Engineer: The target is a DUF4325 domain-containing protein from Alphaproteobacteria, possibly just one domain of it, and the binder is a nanobody.

Target sequence: MTDINLFELTGDGAVRNLTGHERGVEARVRYDLEKLDEVQEPVRVIVPESVYTLTPSFFQGMFAESVRKLGETFLTHYRFDASALIMRQVQRGISSANMQRGSLLQH

Starting nanobody: QLQLVESGGGLVQAGGSLRLSCTASGSTFAMGWFRQGPGKEREFVAVIGGSGRSTYYVDSVKGRFTISRDNAKNTLYLQMNSLKSEDTAVYYCAANGSPGDWDYYWGKGTRVTVSS

A model of the two together, with the target as the first chain:
Amino acid sequence: MTDINLFELTGDGAVRNLTGHERGVEARVRYDLEKLDEVQEPVRVIVPESVYTLTPSFFQGMFAESVRKLGETFLTHYRFDASALIMRQVQRGISSANMQRGSLLQH
Amino acid sequence: QLQLVESGGGLVQAGGSLRLSCTASGSTFAMGWFRQGPGKEREFVAVIGGSGRSTYYVDSVKGRFTISRDNAKNTLYLQMNSLKSEDTAVYYCAANGSPGDWDYYWGKGTRVTVSS
Repeated sequence: MTDINLFELTGDGAVRNLTGHERGVEARVRYDLEKLDEVQEPVRVIVPESVYTLTPSFFQGMFAESVRKLGETFLTHYRFDASALIMRQVQRGISSANMQRGSLLQH
Repeated sequence: QLQLVESGGGLVQAGGSLRLSCTASGSTFAMGWFRQGPGKEREFVAVIGGSGRSTYYVDSVKGRFTISRDNAKNTLYLQMNSLKSEDTAVYYCAANGSPGDWDYYWGKGTRVTVSS
């Protein structure tokens, strides 16, 4: 099981809010999520307790393509180790990515 | 152990172009370029995903630099156009050996000097 530790995005804890679509895109490319979408084994996403916010724009930049590709299996494949607050933000990000499915995906 | 060897650095006048190359000794996933200017910390420049389809650039180089890769040759490129004096730095090739790794392997660097 591959681990993605988002602590790496916090500047040793200085950043408490993961925000910005472009920062999400940077993370996606640097962790090579395009490749991780294709592996069979689950990927654990660790969101450290020091992070208060994972905004919708950041989630879209990092994960929207993965949500489109994996559909209902997204959370089975990407297993978030995160607070309840962050998990609510993740769920909101999934819902927002799915609202765009009609223009990019076929049902 | 993954080894990365950069080439293509040199002296160039402002407004000119250079193309950097980096050859990897084995399989890579995400690859990128970082740079360290005189008296500065190493900073991110650009990154490309393992398939070569996804890229991301620091704002200061967008529209001027193009990252690309040739996976058949295990080679990463950086095309640098419209060079400015602030682009003067040692440029480092970096790569992860596994997807999901944030700790990259590093090359020894190649020096780029932009005059004027």

Where is the site?

Analyst: It is a mostly helical, acid-rich surface that includes target residues E22, E26, V29, R30, Y31, D32, E34 and K35. Numbering runs sequentially along each chain, not by an antibody scheme. None of these nanobodies has been made or assayed, so structures and outcomes alike are predictions.

Engineer: What happens with F29G and G50S together in the nanobody?

Analyst: The mutant shows a large predicted loss. Originally, F29 rests against target D32 and K35, and the G50 backbone hydrogen-bonds to D32. The mutant cannot be placed reliably, and this pair alone does not tell us which mutation is responsible.

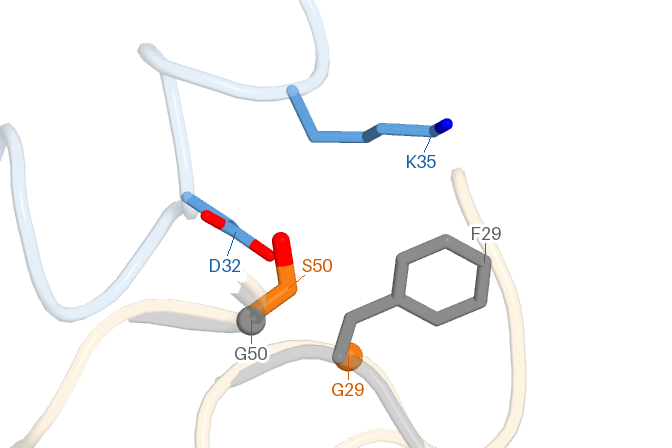
F29G and G50S overlaid on the earlier pose near target D32 and K35, with old side chains gray, new ones orange and target residues blue. Each close-up shows one of several predicted models, with close polar atoms joined by dashes; the discussion ignores those that don't recur across predictions.

Engineer: How about S51Y?

Analyst: It is predicted to be strongly deleterious. S51 hydrogen-bonds to target E34, whereas the tyrosine mutant has no dependable pose. The ring may be too bulky for a spot that suits a small hydroxyl.

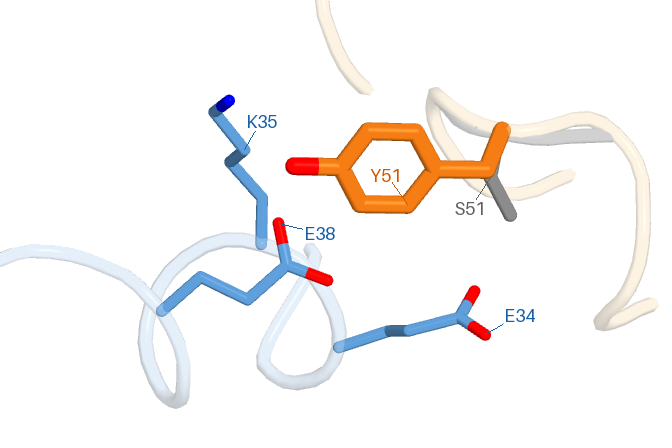
S51Y superimposed on the earlier pose, with target E34, K35 and E38.

Engineer: And F29G by itself?

Analyst: That also gives a large predicted loss, so the starting design remains the incumbent, our best so far. Removing the ring that lies against target D32 and K35 is enough to leave the docking uncertain in this background.

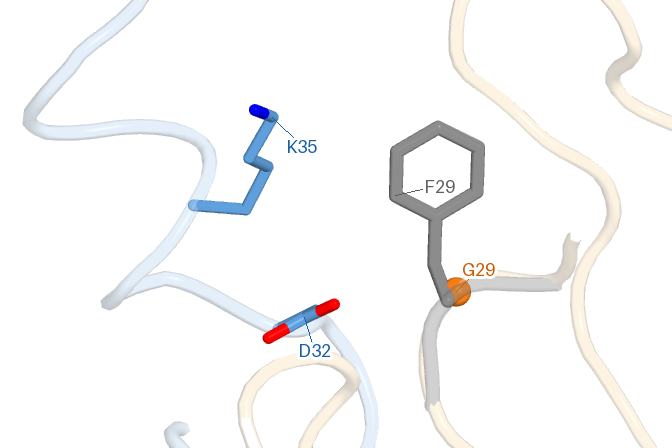
F29G laid onto the earlier pose beside target D32 and K35.

Engineer: What does D101K do?

Analyst: It brings a predicted gain and becomes the incumbent. The aspartate only grazes target R30 and Y31, and the lysine grazes those and D3, so direct contacts explain little. Swapping a negative charge for a positive one plausibly suits this acidic surface.

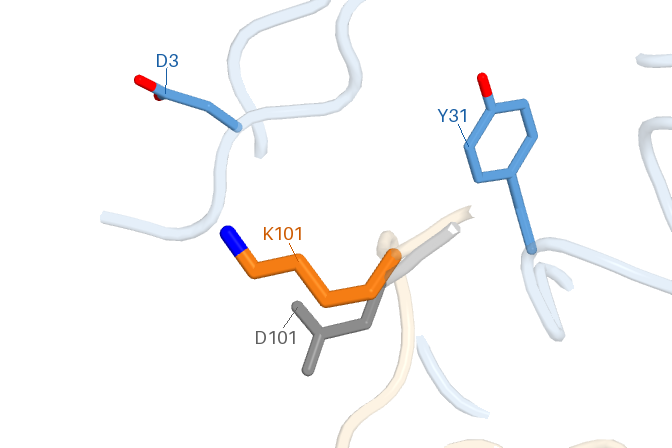
D101K with target D3 and Y31.

Engineer: With K101 in place, what about G50S?

Analyst: This is predicted to be beneficial and is carried forward. Serine keeps the backbone hydrogen bond to target D32 and adds one through its hydroxyl, which probably helps. Elsewhere, binder S54 gains a hydrogen bond to target E34, and the binder's W102 backbone bonds to target R30, although binder V47 loses its packing on R30.

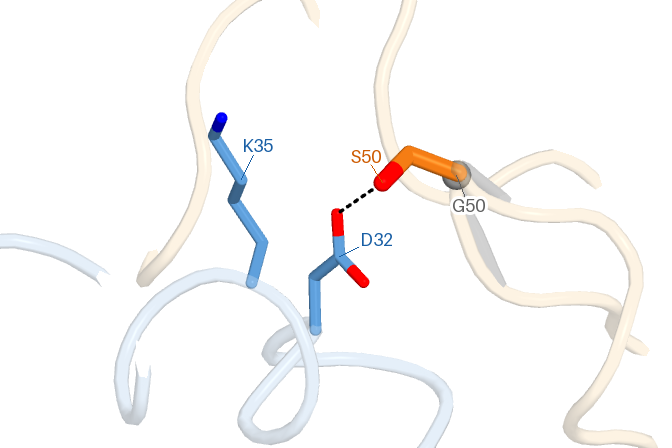
G50S with target D32 and K35.

Engineer: How does I48Y fare on that incumbent?

Analyst: The predicted loss is large. I48 hardly reaches target V29, and the mutant has no trustworthy placement. Interface contacts do not explain this, though tyrosine might disturb the nanobody's own packing.

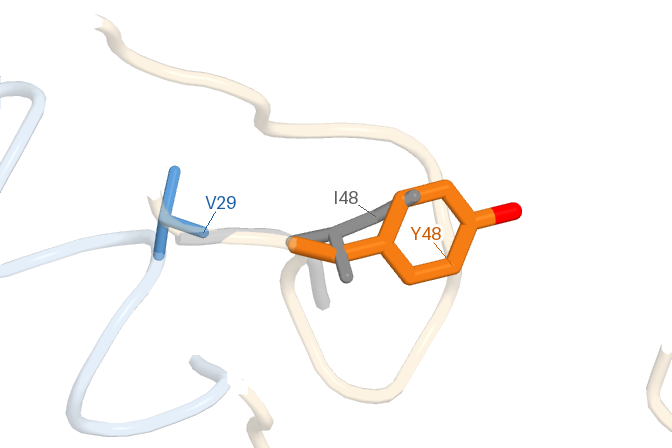
I48Y overlaid on the earlier pose near target V29.

Engineer: What does F29G do alongside S50 and K101?

Analyst: Here it is predicted to be neutral, and the incumbent stays. F29 now leans only on target K35, and the glycine just brushes D32. Binder P99 gains packing on target D32 while losing L36. The incumbent's mutations seem to make the ring dispensable, so a mutation's effect can depend on its background.

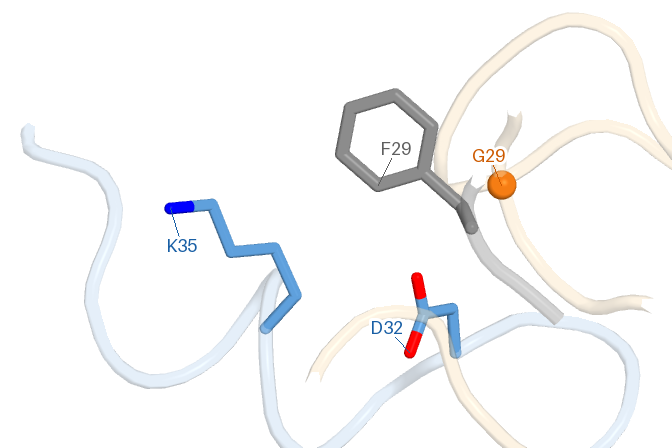
F29G with target D32 and K35.

Engineer: And V47F?

Analyst: That is a predicted loss. Valine sits against target V29, while phenylalanine lies against R30 instead. New packing appears elsewhere, but binder R53 stops packing on target E34, and the binder's W102 backbone loses its bond to target R30. The larger ring may shift the interface into a poorer fit.

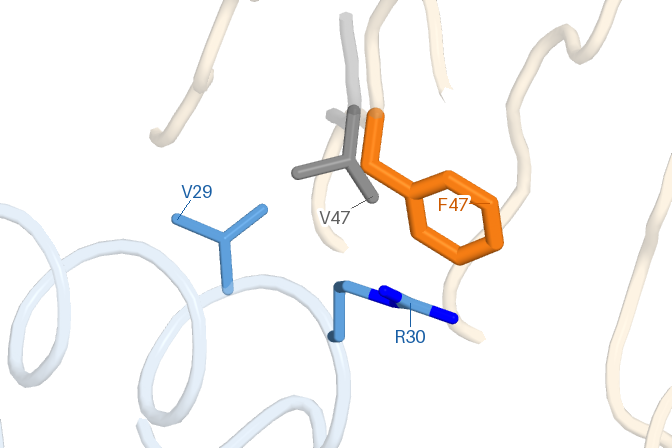
V47F with target V29 and R30.

Engineer: Suppose F29G comes with N96T?

Analyst: The pair yields a predicted gain, and both join the incumbent. Position 29 again trades packing on target K35 for a light touch on D32, which binder P99 now rests against. Since F29G alone is neutral on the same background, N96T appears to make the difference, at least alongside G29. The contacts do not show why, as asparagine and threonine both only skim target R30 here.

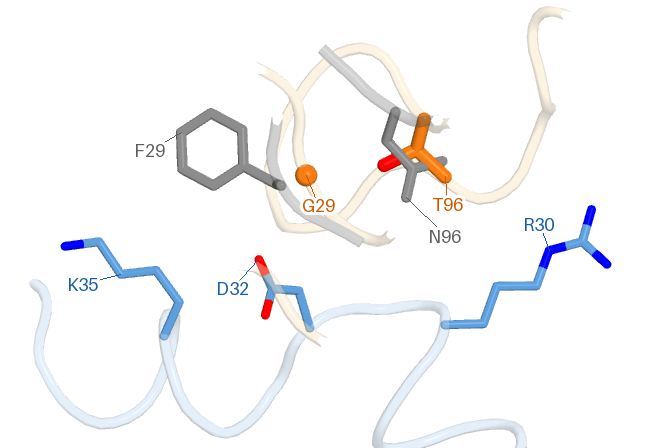
F29G and N96T with target R30, D32 and K35.

Engineer: What is the effect of R53G?

Analyst: It is predicted to be neutral, so R53 stays. Arginine packs against target E34 and forms salt bridges with E34 and E38, all of which glycine gives up. A new backbone hydrogen bond from binder S54 to E34 may compensate, or the bridges may simply contribute little.

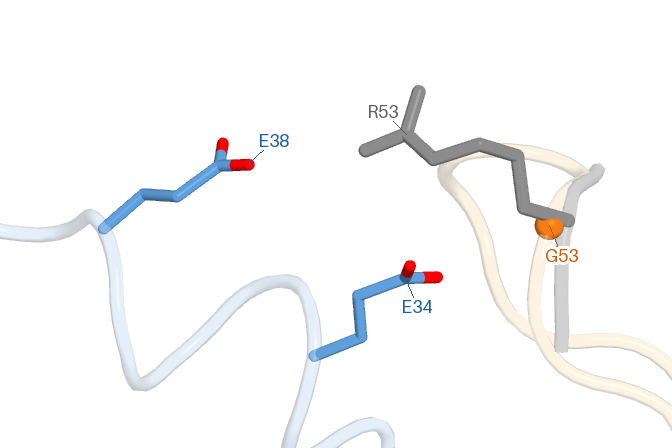
R53G with target E34 and E38.

Engineer: What about S50D?

Analyst: A large predicted loss follows. S50 holds target D32 through both backbone and side chain, and the aspartate mutant finds no convincing pose. Glycine and serine both fit here, which suggests that a carboxylate is repelled by D32 or crowds it.

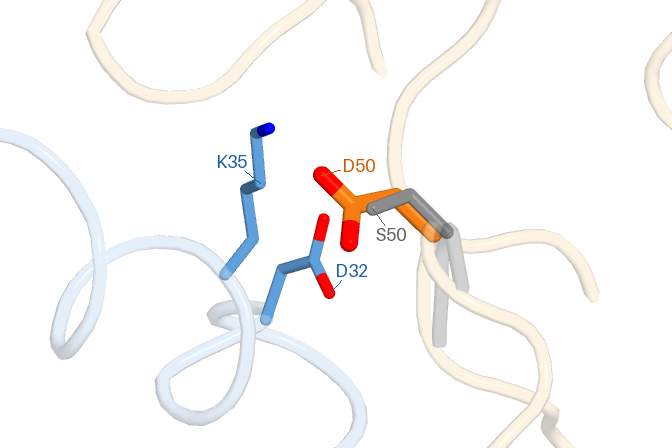
S50D superimposed on the earlier pose, with target D32 and K35.

Engineer: How do G29E and Y56L fare together?

Analyst: They are predicted to be strongly deleterious. Unlike glycine, E29 packs against target K35, but it puts negative charge near D32. Y56 hydrogen-bonds to target E22 and covers E22, V25 and E26, whereas leucine keeps only E26. Binder R53 and S54 also lose contacts. Either mutation, or both, could be responsible.

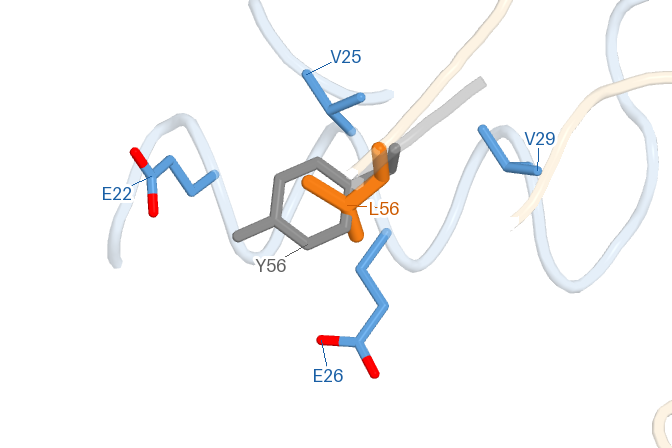
Y56L with target E22, V25, E26 and V29.

Engineer: And G29A with S54G?

Analyst: No real change is predicted, and neither is kept. Alanine settles against target D32 as binder P99 loses that contact, while position 54 gives up its hydrogen bond to target E34. The effects could each be small, or they could cancel.

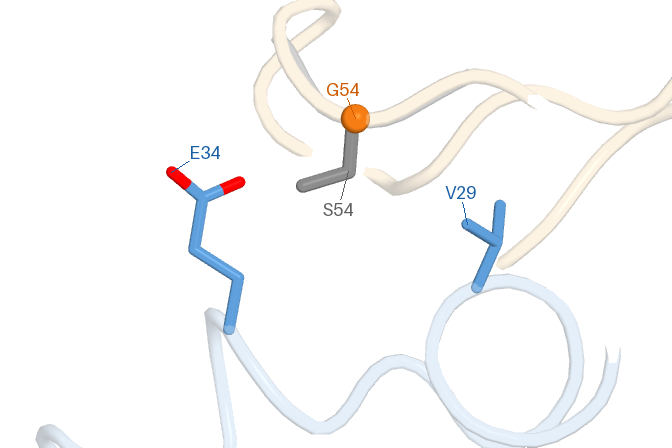
S54G with target V29 and E34.

Engineer: What does Y104D do?

Analyst: It causes a large predicted loss. Tyrosine lies against target R30, but aspartate makes no lasting contact, despite having the opposite charge to arginine. Binder P99 loses packing, and W102 loses its backbone bond to R30. A broad ring here may steady the surrounding loop.

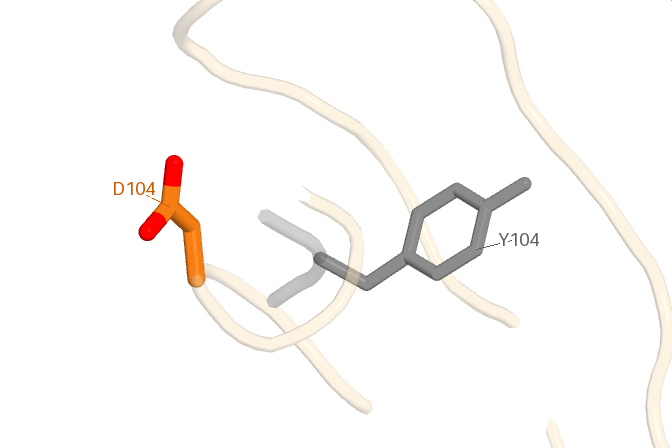
Y104D with the old binder laid onto the new pose and no target residue close enough to draw.

Engineer: How about Y56H?

Analyst: That mutation is predicted to be neutral, and the incumbent keeps tyrosine. Histidine preserves the hydrogen bond to target E22 and the packing on E22, V25 and E26. Either polar ring seems able to do the job.

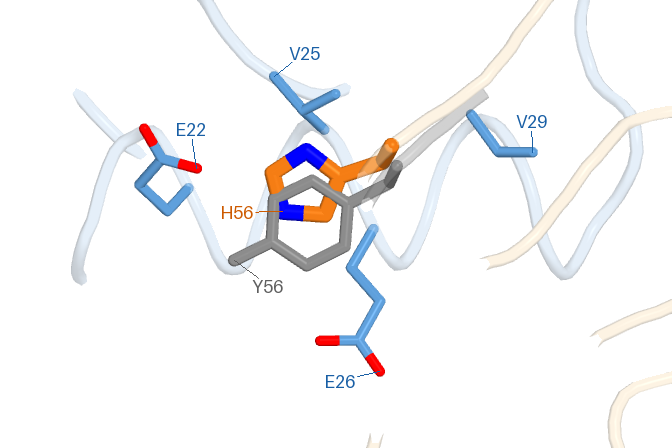
Y56H with target E22, V25, E26 and V29.

Engineer: And Y104W?

Analyst: The prediction is neither gain nor loss, so Y104 remains. Tryptophan rests on target R30 as tyrosine does. Set beside the aspartate mutant, this suggests that aromatic surface matters more than the particular ring.

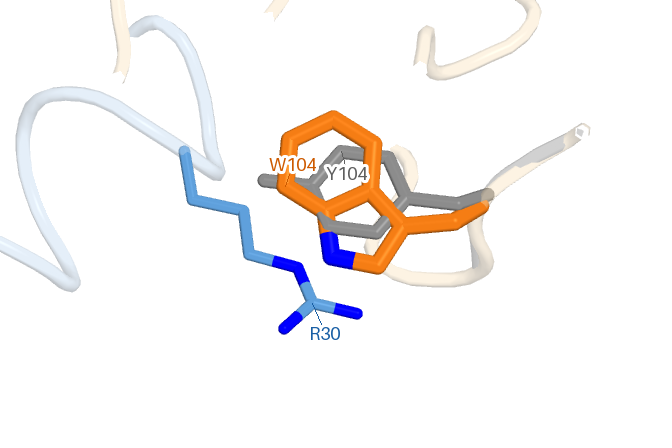
Y104W with target R30.

Engineer: What happens with G100Y?

Analyst: It is predicted to be strongly deleterious. Glycine makes a backbone-to-backbone hydrogen bond with target Y31, which tyrosine replaces with packing on T2, D32 and L36. Other hydrogen bonds form, but binder S50 loses its backbone bond to target D32, and binder S51 and S54 let go of target E34. Glycine probably allows a close approach that a ring prevents.

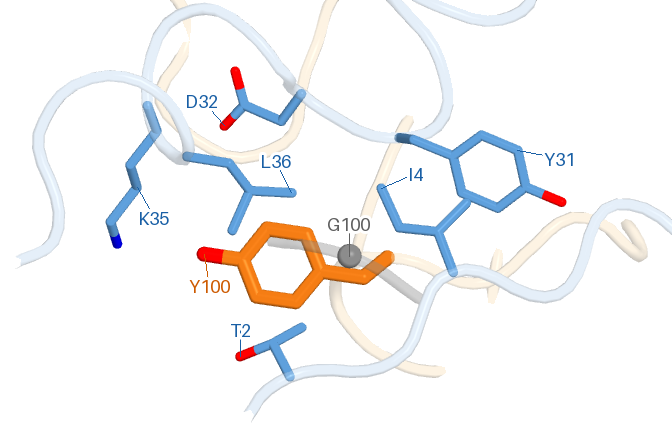
G100Y with target T2, I4, Y31, D32, K35 and L36.

Engineer: Which design is best overall?

Analyst: The incumbent carrying F29G, G50S, N96T and D101K shows a large predicted gain over the start, with a confidently modelled interface.

Its sequence is: QLQLVESGGGLVQAGGSLRLSCTASGSTGAMGWFRQGPGKEREFVAVIGSSGRSTYYVDSVKGRFTISRDNAKNTLYLQMNSLKSEDTAVYYCAATGSPGKWDYYWGKGTRVTVSS

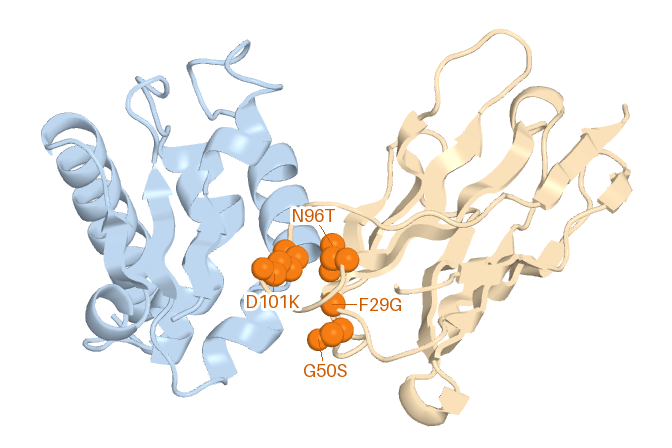
The whole final complex, with the target pale blue, the binder pale orange and side chains that differ from the start as orange spheres.

Engineer: So what does this target want from a binder?

Analyst: The predictions favor small hydroxyl side chains at binder positions 50 and 51, bonding to target D32 and E34. They favor glycine at 100 against the target's Y31 backbone, an aromatic ring at 104 on target R30, a polar ring at 56 reaching target E22, and valine over phenylalanine at 47. Binder P99 and W102 also carry the interface, with W102 spanning target E8, L9, A27, R30 and Y31, though no mutant probes either. Lysine at 101 and threonine at 96, the latter alongside G29, are favored despite little direct contact. Binder R53 appears replaceable, as does F29 once S50 and K101 are present.

The predictions argue against tyrosine at 48, 51 or 100, and against aspartate at 50 or 104. Glutamate at 29 and leucine at 56 are disfavored as a pair, with their separate effects unknown.